The site on this bacterial plasmid maintenance system killer protein poses a mixed chemical problem. Its largely helical surface places leucine, alanine and aromatic rings among amides and charges of both signs, so a binder has to cover nonpolar patches while leaving the polar groups around them with partners or access to water.

The target sequence is: MRLEFAKAELRSLWEVEKFRIKGLDPEAVTAYRKKVNLLQAASSEVELRNFRALNLEKLKGDRQGQYSIRLTRKWRLILQFKTDHEGRVVVVLELCDYH

The starting binder is a nanobody (VHH): EVQLVESGGGLVQPGRSLTLSCAASGSISSSNLSGWYRQAPGKQRELVAAIMKGFEMYADSVKGRFTISRDNAKNSIYLQMNSLRPEDTALYYCARRGPSFTTDFYWGQGTQVTVSS

Modelled complex:
Amino acid sequence: MRLEFAKAELRSLWEVEKFRIKGLDPEAVTAYRKKVNLLQAASSEVELRNFRALNLEKLKGDRQGQYSIRLTRKWRLILQFKTDHEGRVVVVLELCDYH
Amino acid sequence: EVQLVESGGGLVQPGRSLTLSCAASGSISSSNLSGWYRQAPGKQRELVAAIMKGFEMYADSVKGRFTISRDNAKNSIYLQMNSLRPEDTALYYCARRGPSFTTDFYWGQGTQVTVSS
Repeated sequence: MRLEFAKAELRSLWEVEKFRIKGLDPEAVTAYRKKVNLLQAASSEVELRNFRALNLEKLKGDRQGQYSIRLTRKWRLILQFKTDHEGRVVVVLELCDYH
Repeated sequence: EVQLVESGGGLVQPGRSLTLSCAASGSISSSNLSGWYRQAPGKQRELVAAIMKGFEMYADSVKGRFTISRDNAKNSIYLQMNSLRPEDTALYYCARRGPSFTTDFYWGQGTQVTVSS
């Protein structure tokens, strides 16, 4: 899928090897990069369900229409999917901490 | 430019094994995402397995049966396919992301795998 990022820092975290976000531990950075790479490699969110390690979940309530994937025990990545004239797009919305 | 050439496809009986190879004409970095995809007749191309430094993922349909690997000295990636089933019948492609995250994927021409009695 084509990647879009809601925030410039989320794109930089993926593209720039030395880029860091305060409070985001190295394990979460590694998981973020690996799993964002997998989002790019997959063709749709339906295909992502074939990868149980992502723990793709549809969200409810205030986040209706959004999805999450697990990065670590502490961190999730919030996603949105859309279709445009060039095909399916995954939007990387935010990093979500349980604490 | 990177050129990718797949090999190792063929006709095999259910329960047999095959090893697919993908040779690159250019250098493959362990940091670059590489993958095996397949396309069955009348279906969309699907990701089967992906590899990069310290990371491997498998589609649930092949997990435990297929193994992706990399040999950087030979500029090659492999797909070991065990316990093959008729539903694994497809044209198998290797793909590699270019050196930049904004670069398109390089694709091979594919190798046919047919699993039939």

The structures here are modeled, so every effect on binding is a prediction rather than a measurement. Residues are numbered sequentially along each chain, not by an antibody scheme.

In the starting complex, the binder's framework supplies much of the interface. Its Y37 hydrogen-bonds to the backbone of target A41, and its L47 rests against target A41 and F51 while making a backbone hydrogen bond to target E47. Binder A59 also meets target F51, and binder D60 hydrogen-bonds to the target backbone at N50 and R52. In CDR1, L33 lies against target N37. CDR2 runs from target K34 across to F51, and CDR3 reaches target W14, E15, N37 and Q40. This design is the first parent, and each variant is built on, and compared with, the best design so far.

F55K with Y58L, both in CDR2, is predicted to weaken binding. The phenylalanine lies against target K34, whereas the lysine finds no lasting partner, plausibly because it gives up a flat nonpolar face and brings like charges together. Binder position 58 only grazes the target with either side chain.

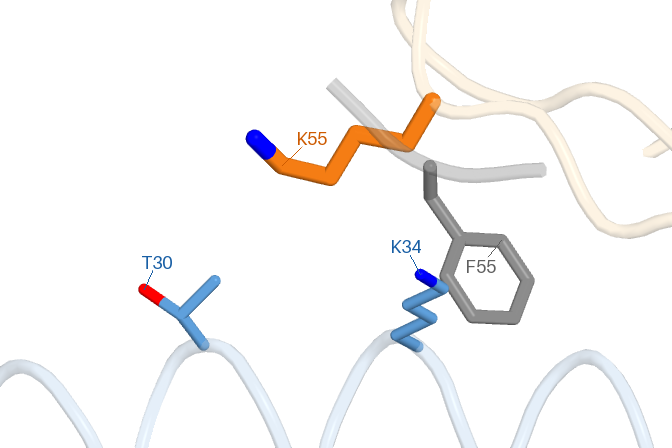
F55K near target T30 and K34, with the old side chain in gray, the new one in orange and target residues in blue. Each close-up shows one of several predicted models, with close polar atoms joined by dashes; the text goes by what most predictions agree on, which may be fewer bonds.

Combining R97S and F101I in CDR3 makes the nanobody far less likely to bind, by the model. In the parent, R97 hydrogen-bonds to target N37 and Q40, while F101 covers target W14 and E15 and bonds to Q40 through its backbone. The variant cannot be placed reliably. Serine is probably too short to span both amides, though either mutation could be responsible.

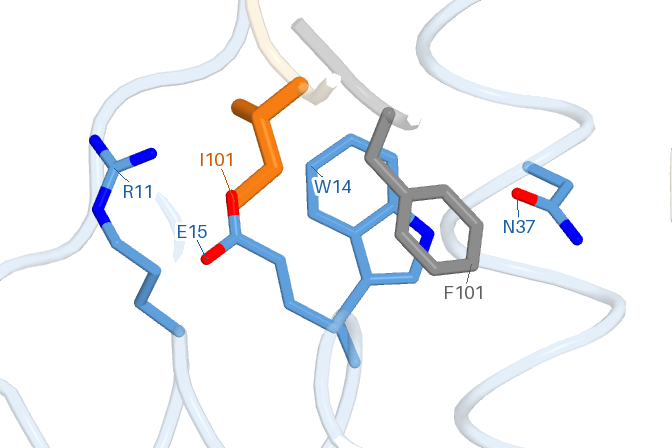
F101I overlaid on the parent's pose, with target R11, W14, E15 and N37.

The variant carrying G54K in CDR2 and F101G in CDR3 is predicted to bind more weakly. The backbone hydrogen bond from binder G54 to target K34 disappears, as do the contacts of binder F101 with target W14, E15 and Q40. Neither replacement holds a steady contact, so the cost could come from either loop.

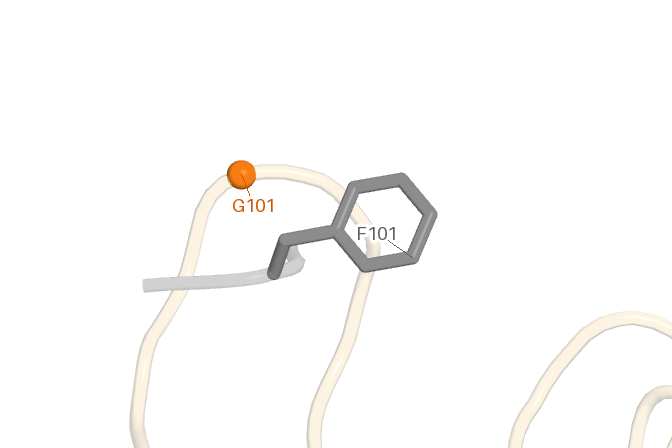
F101G, with the parent overlaid on the variant's pose and no target residue near enough to draw.

R97N together with F105N, both in CDR3, is predicted to weaken binding sharply. Both original residues engage target Q40, the arginine by a hydrogen bond and the phenylalanine by lying against it. With two short amides in their place, no dependable complex emerges. Asparagine can form hydrogen bonds, but presumably lacks the reach of one residue and the surface of the other.

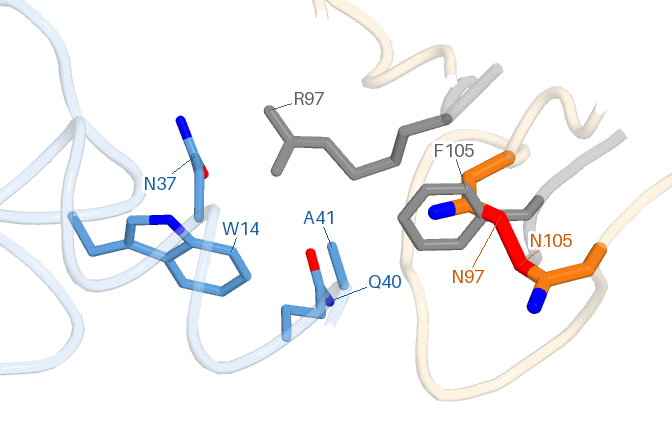
R97N and F105N among target W14, N37, Q40 and A41.

K53D in CDR2 with F101K in CDR3 is predicted to strengthen binding. Binder K101 keeps the contact with target W14 and the backbone bond to target Q40, gives up the packing against E15, and adds a hydrogen bond to the W14 backbone. Lysine may suit this spot because its hydrocarbon stem ends in a donor. K53D removes a positive charge that brushes target K34, which could also help, although the aspartate makes no stable contact. Both mutations carry forward into the new parent.

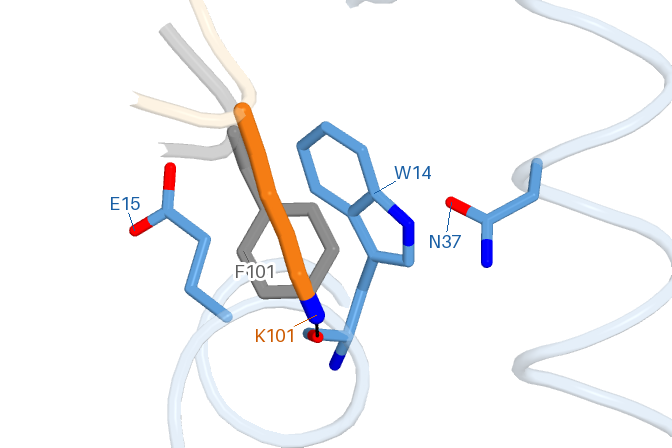
F101K beside target W14, E15 and N37.

With F55W and F105Y, the modeled nanobody is much less likely to bind. The tryptophan extends from target K34 to N37, while the tyrosine only skims target Q40 and A41, where phenylalanine sits firmly against Q40. The added hydroxyl may fit poorly, or the larger CDR2 ring may cause strain; the contacts alone do not explain so large a loss.

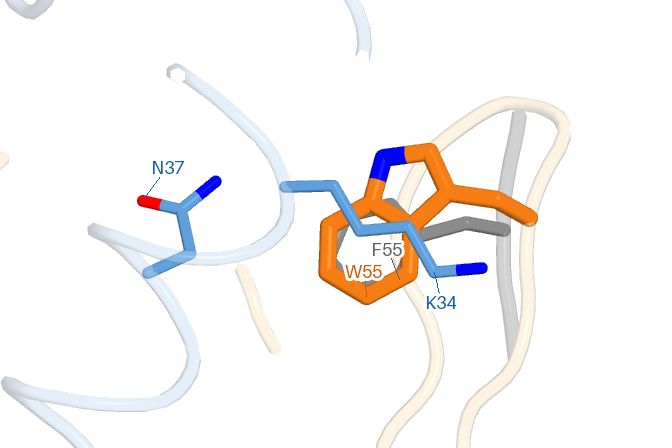
F55W with target K34 and N37.

Y58I paired with T102R in CDR3 leaves predicted binding about the same. Binder position 58 stays marginal to target F51. The arginine, replacing a threonine that hardly reaches target Q40, forms a salt bridge with target E15 but also lies against the positive target R11, so attraction and repulsion may cancel. Binder F105 gains contact with target A41. The parent stays.

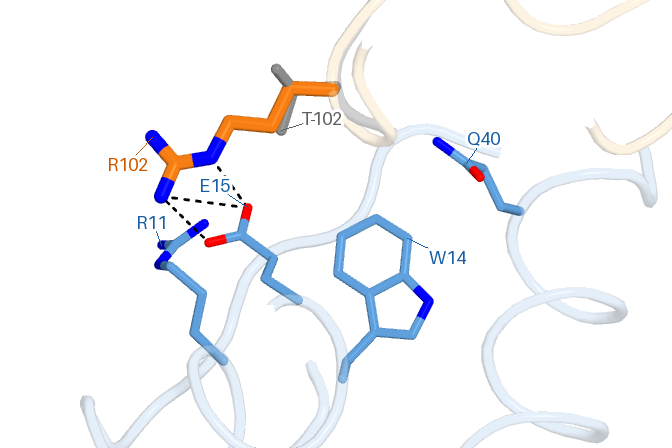
T102R among target R11, W14, E15 and Q40.

F55E with Y58L also has little effect on predicted binding and is not kept. Close contact with target K34 dwindles to a light touch, and binder L58 grazes target F51 as the tyrosine does. Since Y58L accompanies both this glutamate and the earlier lysine, the comparison suggests that negative charge is better tolerated near target K34, although the parents differ.

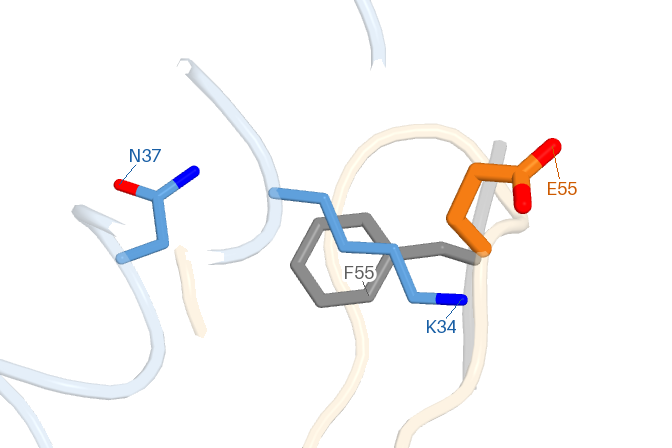
F55E near target K34 and N37.

Introducing K101G and F105Y is predicted to weaken binding greatly. The variant has no trustworthy placement on the target. Glycine cannot supply the side chain that lies along target W14 and bonds to its backbone, and it may loosen CDR3. F105Y now features in two large losses, though never alone.

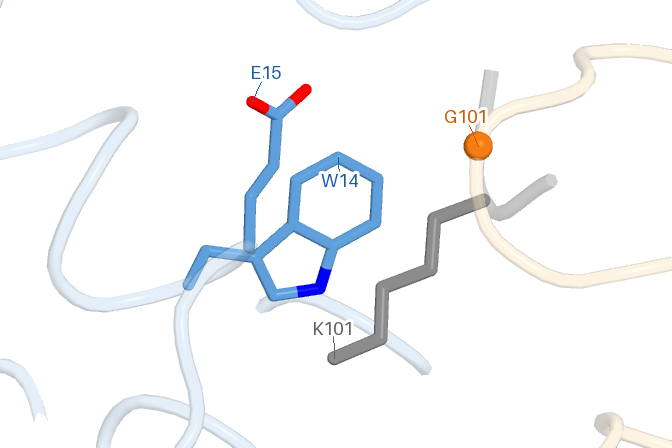
K101G overlaid on the parent's pose, with target W14 and E15.

The neighboring mutations K101Q and T102Q make binding less likely, by the model. Binder Q101 retains none of the lysine's steady contacts with target W14 and Q40. Binder Q102 settles against W14 instead, which apparently does not make up for the lost hydrogen bonds.

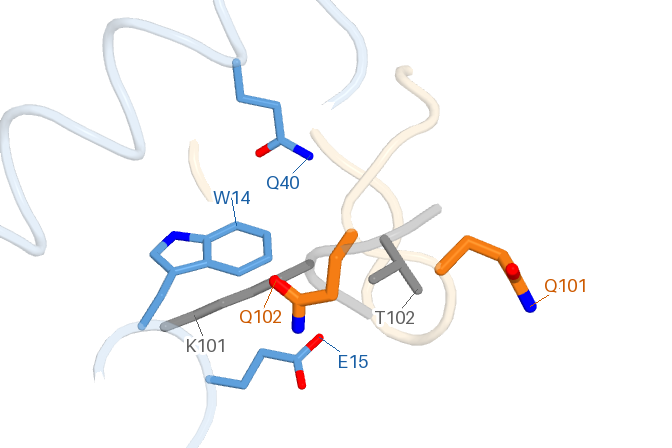
K101Q and T102Q with target W14, E15 and Q40.

For M57Y in CDR2 with R97H, the prediction is much weaker binding. The parent's methionine lies across target K34 and L38, whereas the tyrosine sits on target N50 and F51. Histidine still bonds to target Q40 but merely rests against N37. Binder D60 loses its hydrogen bond and salt bridge to target R52, and binder K101 its bond to the W14 backbone. Although binder L33 and F105 gain contact with target A41, the pattern suggests a poorer fit across the interface.

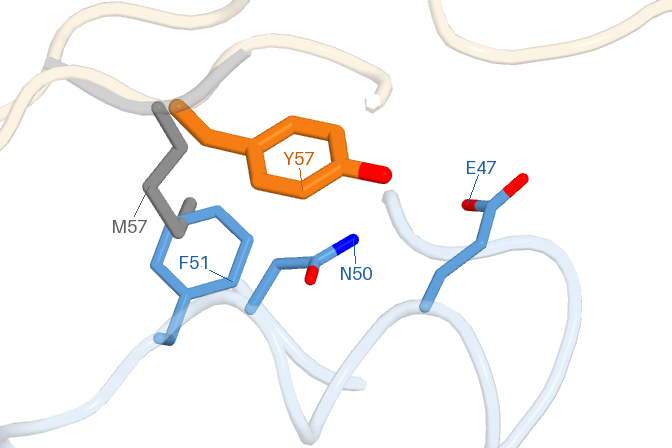
M57Y near target E47, N50 and F51, with the parent overlaid on the variant's pose.

A59T in the framework, combined with K101A, is predicted to weaken binding severely. No reliable bound arrangement is found. Alanine at binder position 101 cannot reproduce the lysine's bond to target W14, and a branched threonine may crowd target F51 where A59 fits against it. The two effects cannot be separated.

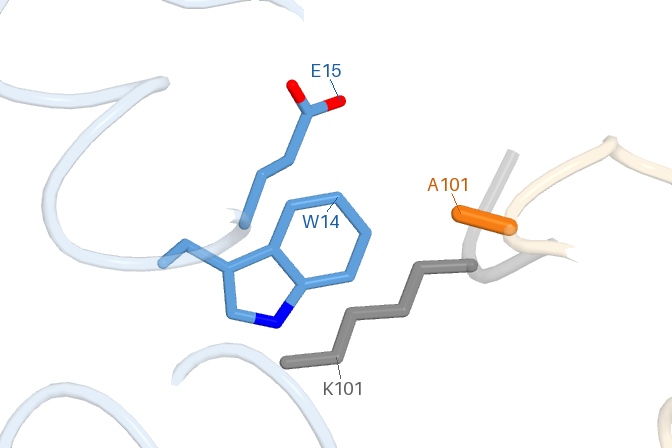
K101A overlaid on the parent's pose, beside target W14 and E15.

M57D and K101L yield a variant that the model finds far less likely to bind. Its position on the target is again uncertain. Judging from the parent, aspartate would put a charge beside the nonpolar target L38, and leucine would offer target W14 hydrocarbon but no side-chain donor.

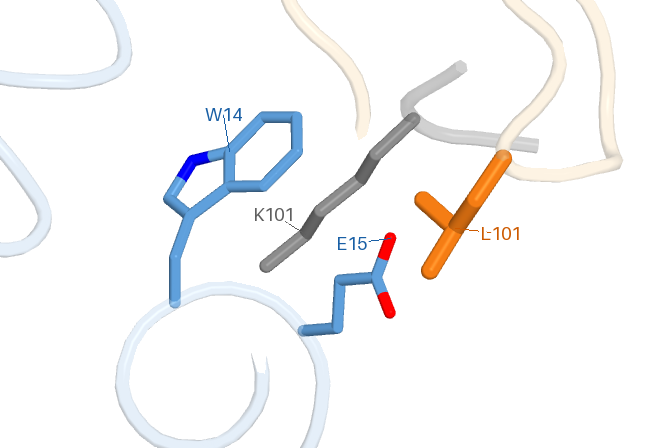
K101L overlaid on the parent's pose, near target W14 and E15.

M57I with the CDR3 mutation D104F is predicted to strengthen binding. Where methionine contacts target K34 and L38, isoleucine bridges target L38 and F51, a nonpolar pair that plausibly suits its compact, branched shape. Binder position 104 has no persistent target contact before or after, but an indirect effect on loop shape or charge remains possible. The parent now takes on both mutations.

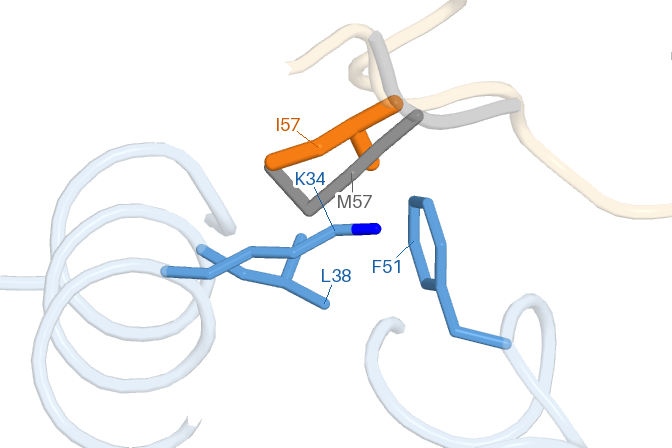
M57I with target K34, L38 and F51.

I57D plus T102N makes binding much less likely in the model. The aspartate still meets target F51 and gains a hydrogen bond to the backbone of target A53, but it leaves L38, and binder D60 loses contact with F51. Binder N102 only brushes target W14 and Q40. One new bond probably cannot repay the cost of stripping water from a carboxylate on this nonpolar patch.

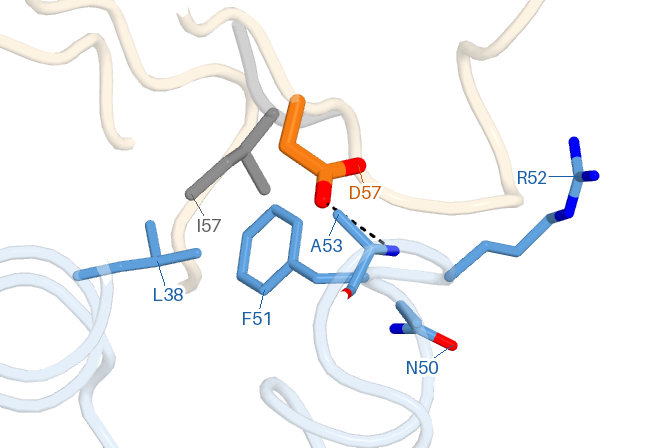
I57D near target L38, N50, F51, R52 and A53, with the parent overlaid on the variant's pose.

Predicted binding is essentially unchanged by M52W in CDR2 with T102S. The tryptophan lies against target K34 and N37, where methionine scarcely reaches N37, and binder L33 gains target A41. However, binder F55 shifts from target K34 to T30, so one ring may simply displace the other. Serine, like threonine, stays at the fringe of target Q40. Neither mutation is retained.

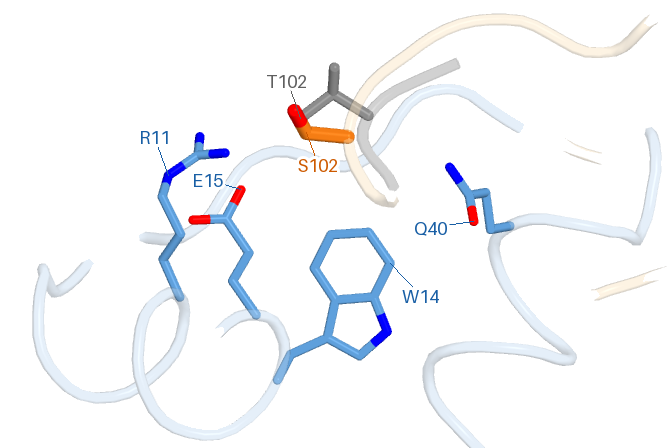
T102S among target R11, W14, E15 and Q40.

M52F with G54K makes the nanobody more likely to bind, by the model. Binder F52 covers target K34 and N37, and this time binder F55 adds target T30 while keeping K34, perhaps because the smaller ring leaves room for both. K54 has no steady contact, but neither does G54 in this parent, so there is no backbone bond to lose as there is in the starting design. The contacts point to F52 without isolating it, and both mutations join the parent.

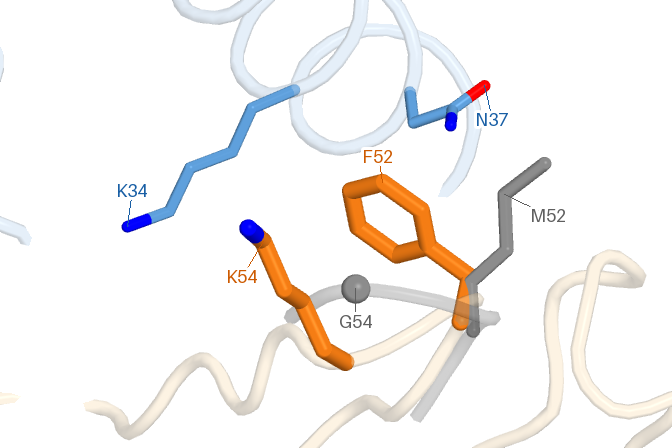
M52F and G54K near target K34 and N37.

A59F combined with R97L is predicted to weaken binding substantially. Leucine cannot hydrogen-bond to target N37 and Q40 through its side chain and only grazes Q40, while the bulky F59 meets target N50 instead of F51. Binder Y37 and F105 lose their packing against target A41 and Q40, respectively, and binder K101 loses its bond to target W14, suggesting that the disturbance spreads.

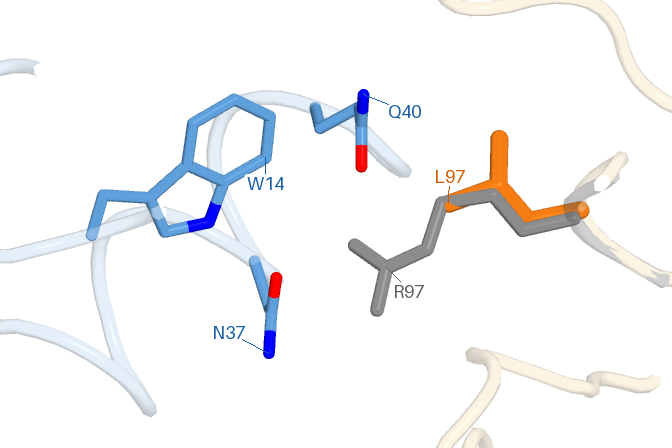
R97L with target W14, N37 and Q40.

I57M with R97Q leaves the modeled nanobody far less likely to bind. Methionine keeps target K34 and L38 but lets go of F51, as does binder D60. Glutamine preserves the hydrogen bonds to target N37 and Q40, binder L33 and F105 gain target A41, and binder T102 gains target W14. These contacts do not readily explain the size of the loss; arginine's charge or geometry may matter, as may coverage of F51.

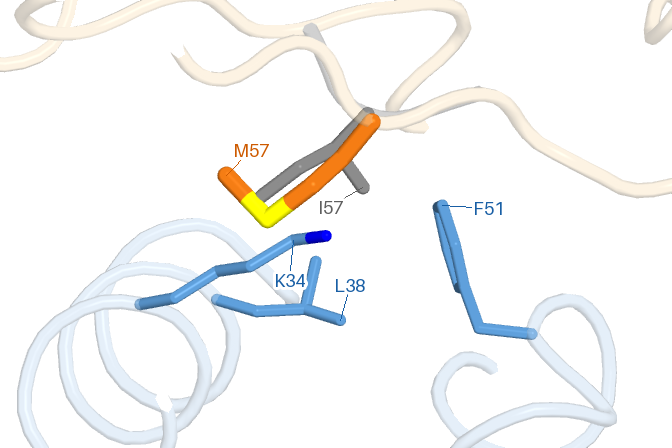
I57M beside target K34, L38 and F51.

The best design overall carries M52F, K53D, G54K, M57I, F101K and D104F. Its interface is modeled with confidence, and it is predicted to be far more likely to bind than the starting nanobody.

Its sequence is: EVQLVESGGGLVQPGRSLTLSCAASGSISSSNLSGWYRQAPGKQRELVAAIFDKFEIYADSVKGRFTISRDNAKNSIYLQMNSLRPEDTALYYCARRGPSKTTFFYWGQGTQVTVSS

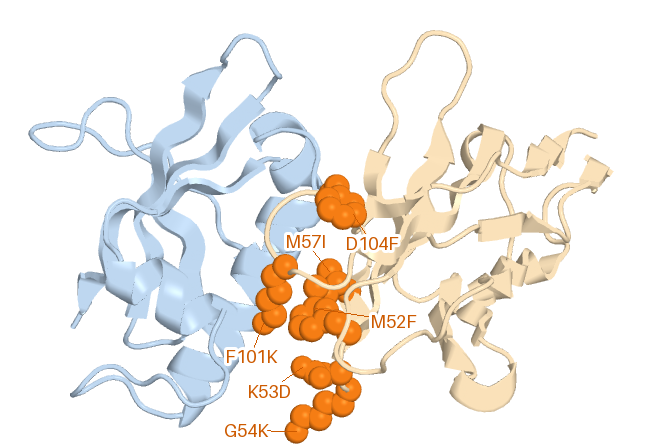
The final complex, with the target in pale blue, the binder in pale orange and side chains that differ from the start as orange spheres.

The predictions favor a binder that covers the target's L38, A41 and F51 with nonpolar side chains and reaches its polar groups with long donors. In the binder's framework, that means retaining Y37, L47 and D60, whose importance is inferred from contacts alone, and a small alanine at 59. In CDR2, the favored arrangement has isoleucine at 57 against target L38 and F51, with phenylalanines at 52 and 55 sharing target K34. In CDR3, it has arginine at 97 across target N37 and Q40, lysine at 101 along target W14, and phenylalanine at 105 against Q40. Binder positions 58 and 102 appear more permissive, while 53, 54 and 104 make no steady contact in the final complex.

Because the mutations come in pairs, each preference is an inference. With that limit, the predictions argue against replacing binder R97 or K101, placing aspartate at 57, enlarging 59, or making 105 more polar. They also give no reason to prize a new contact in itself, particularly when it approaches a like charge or displaces an existing interaction.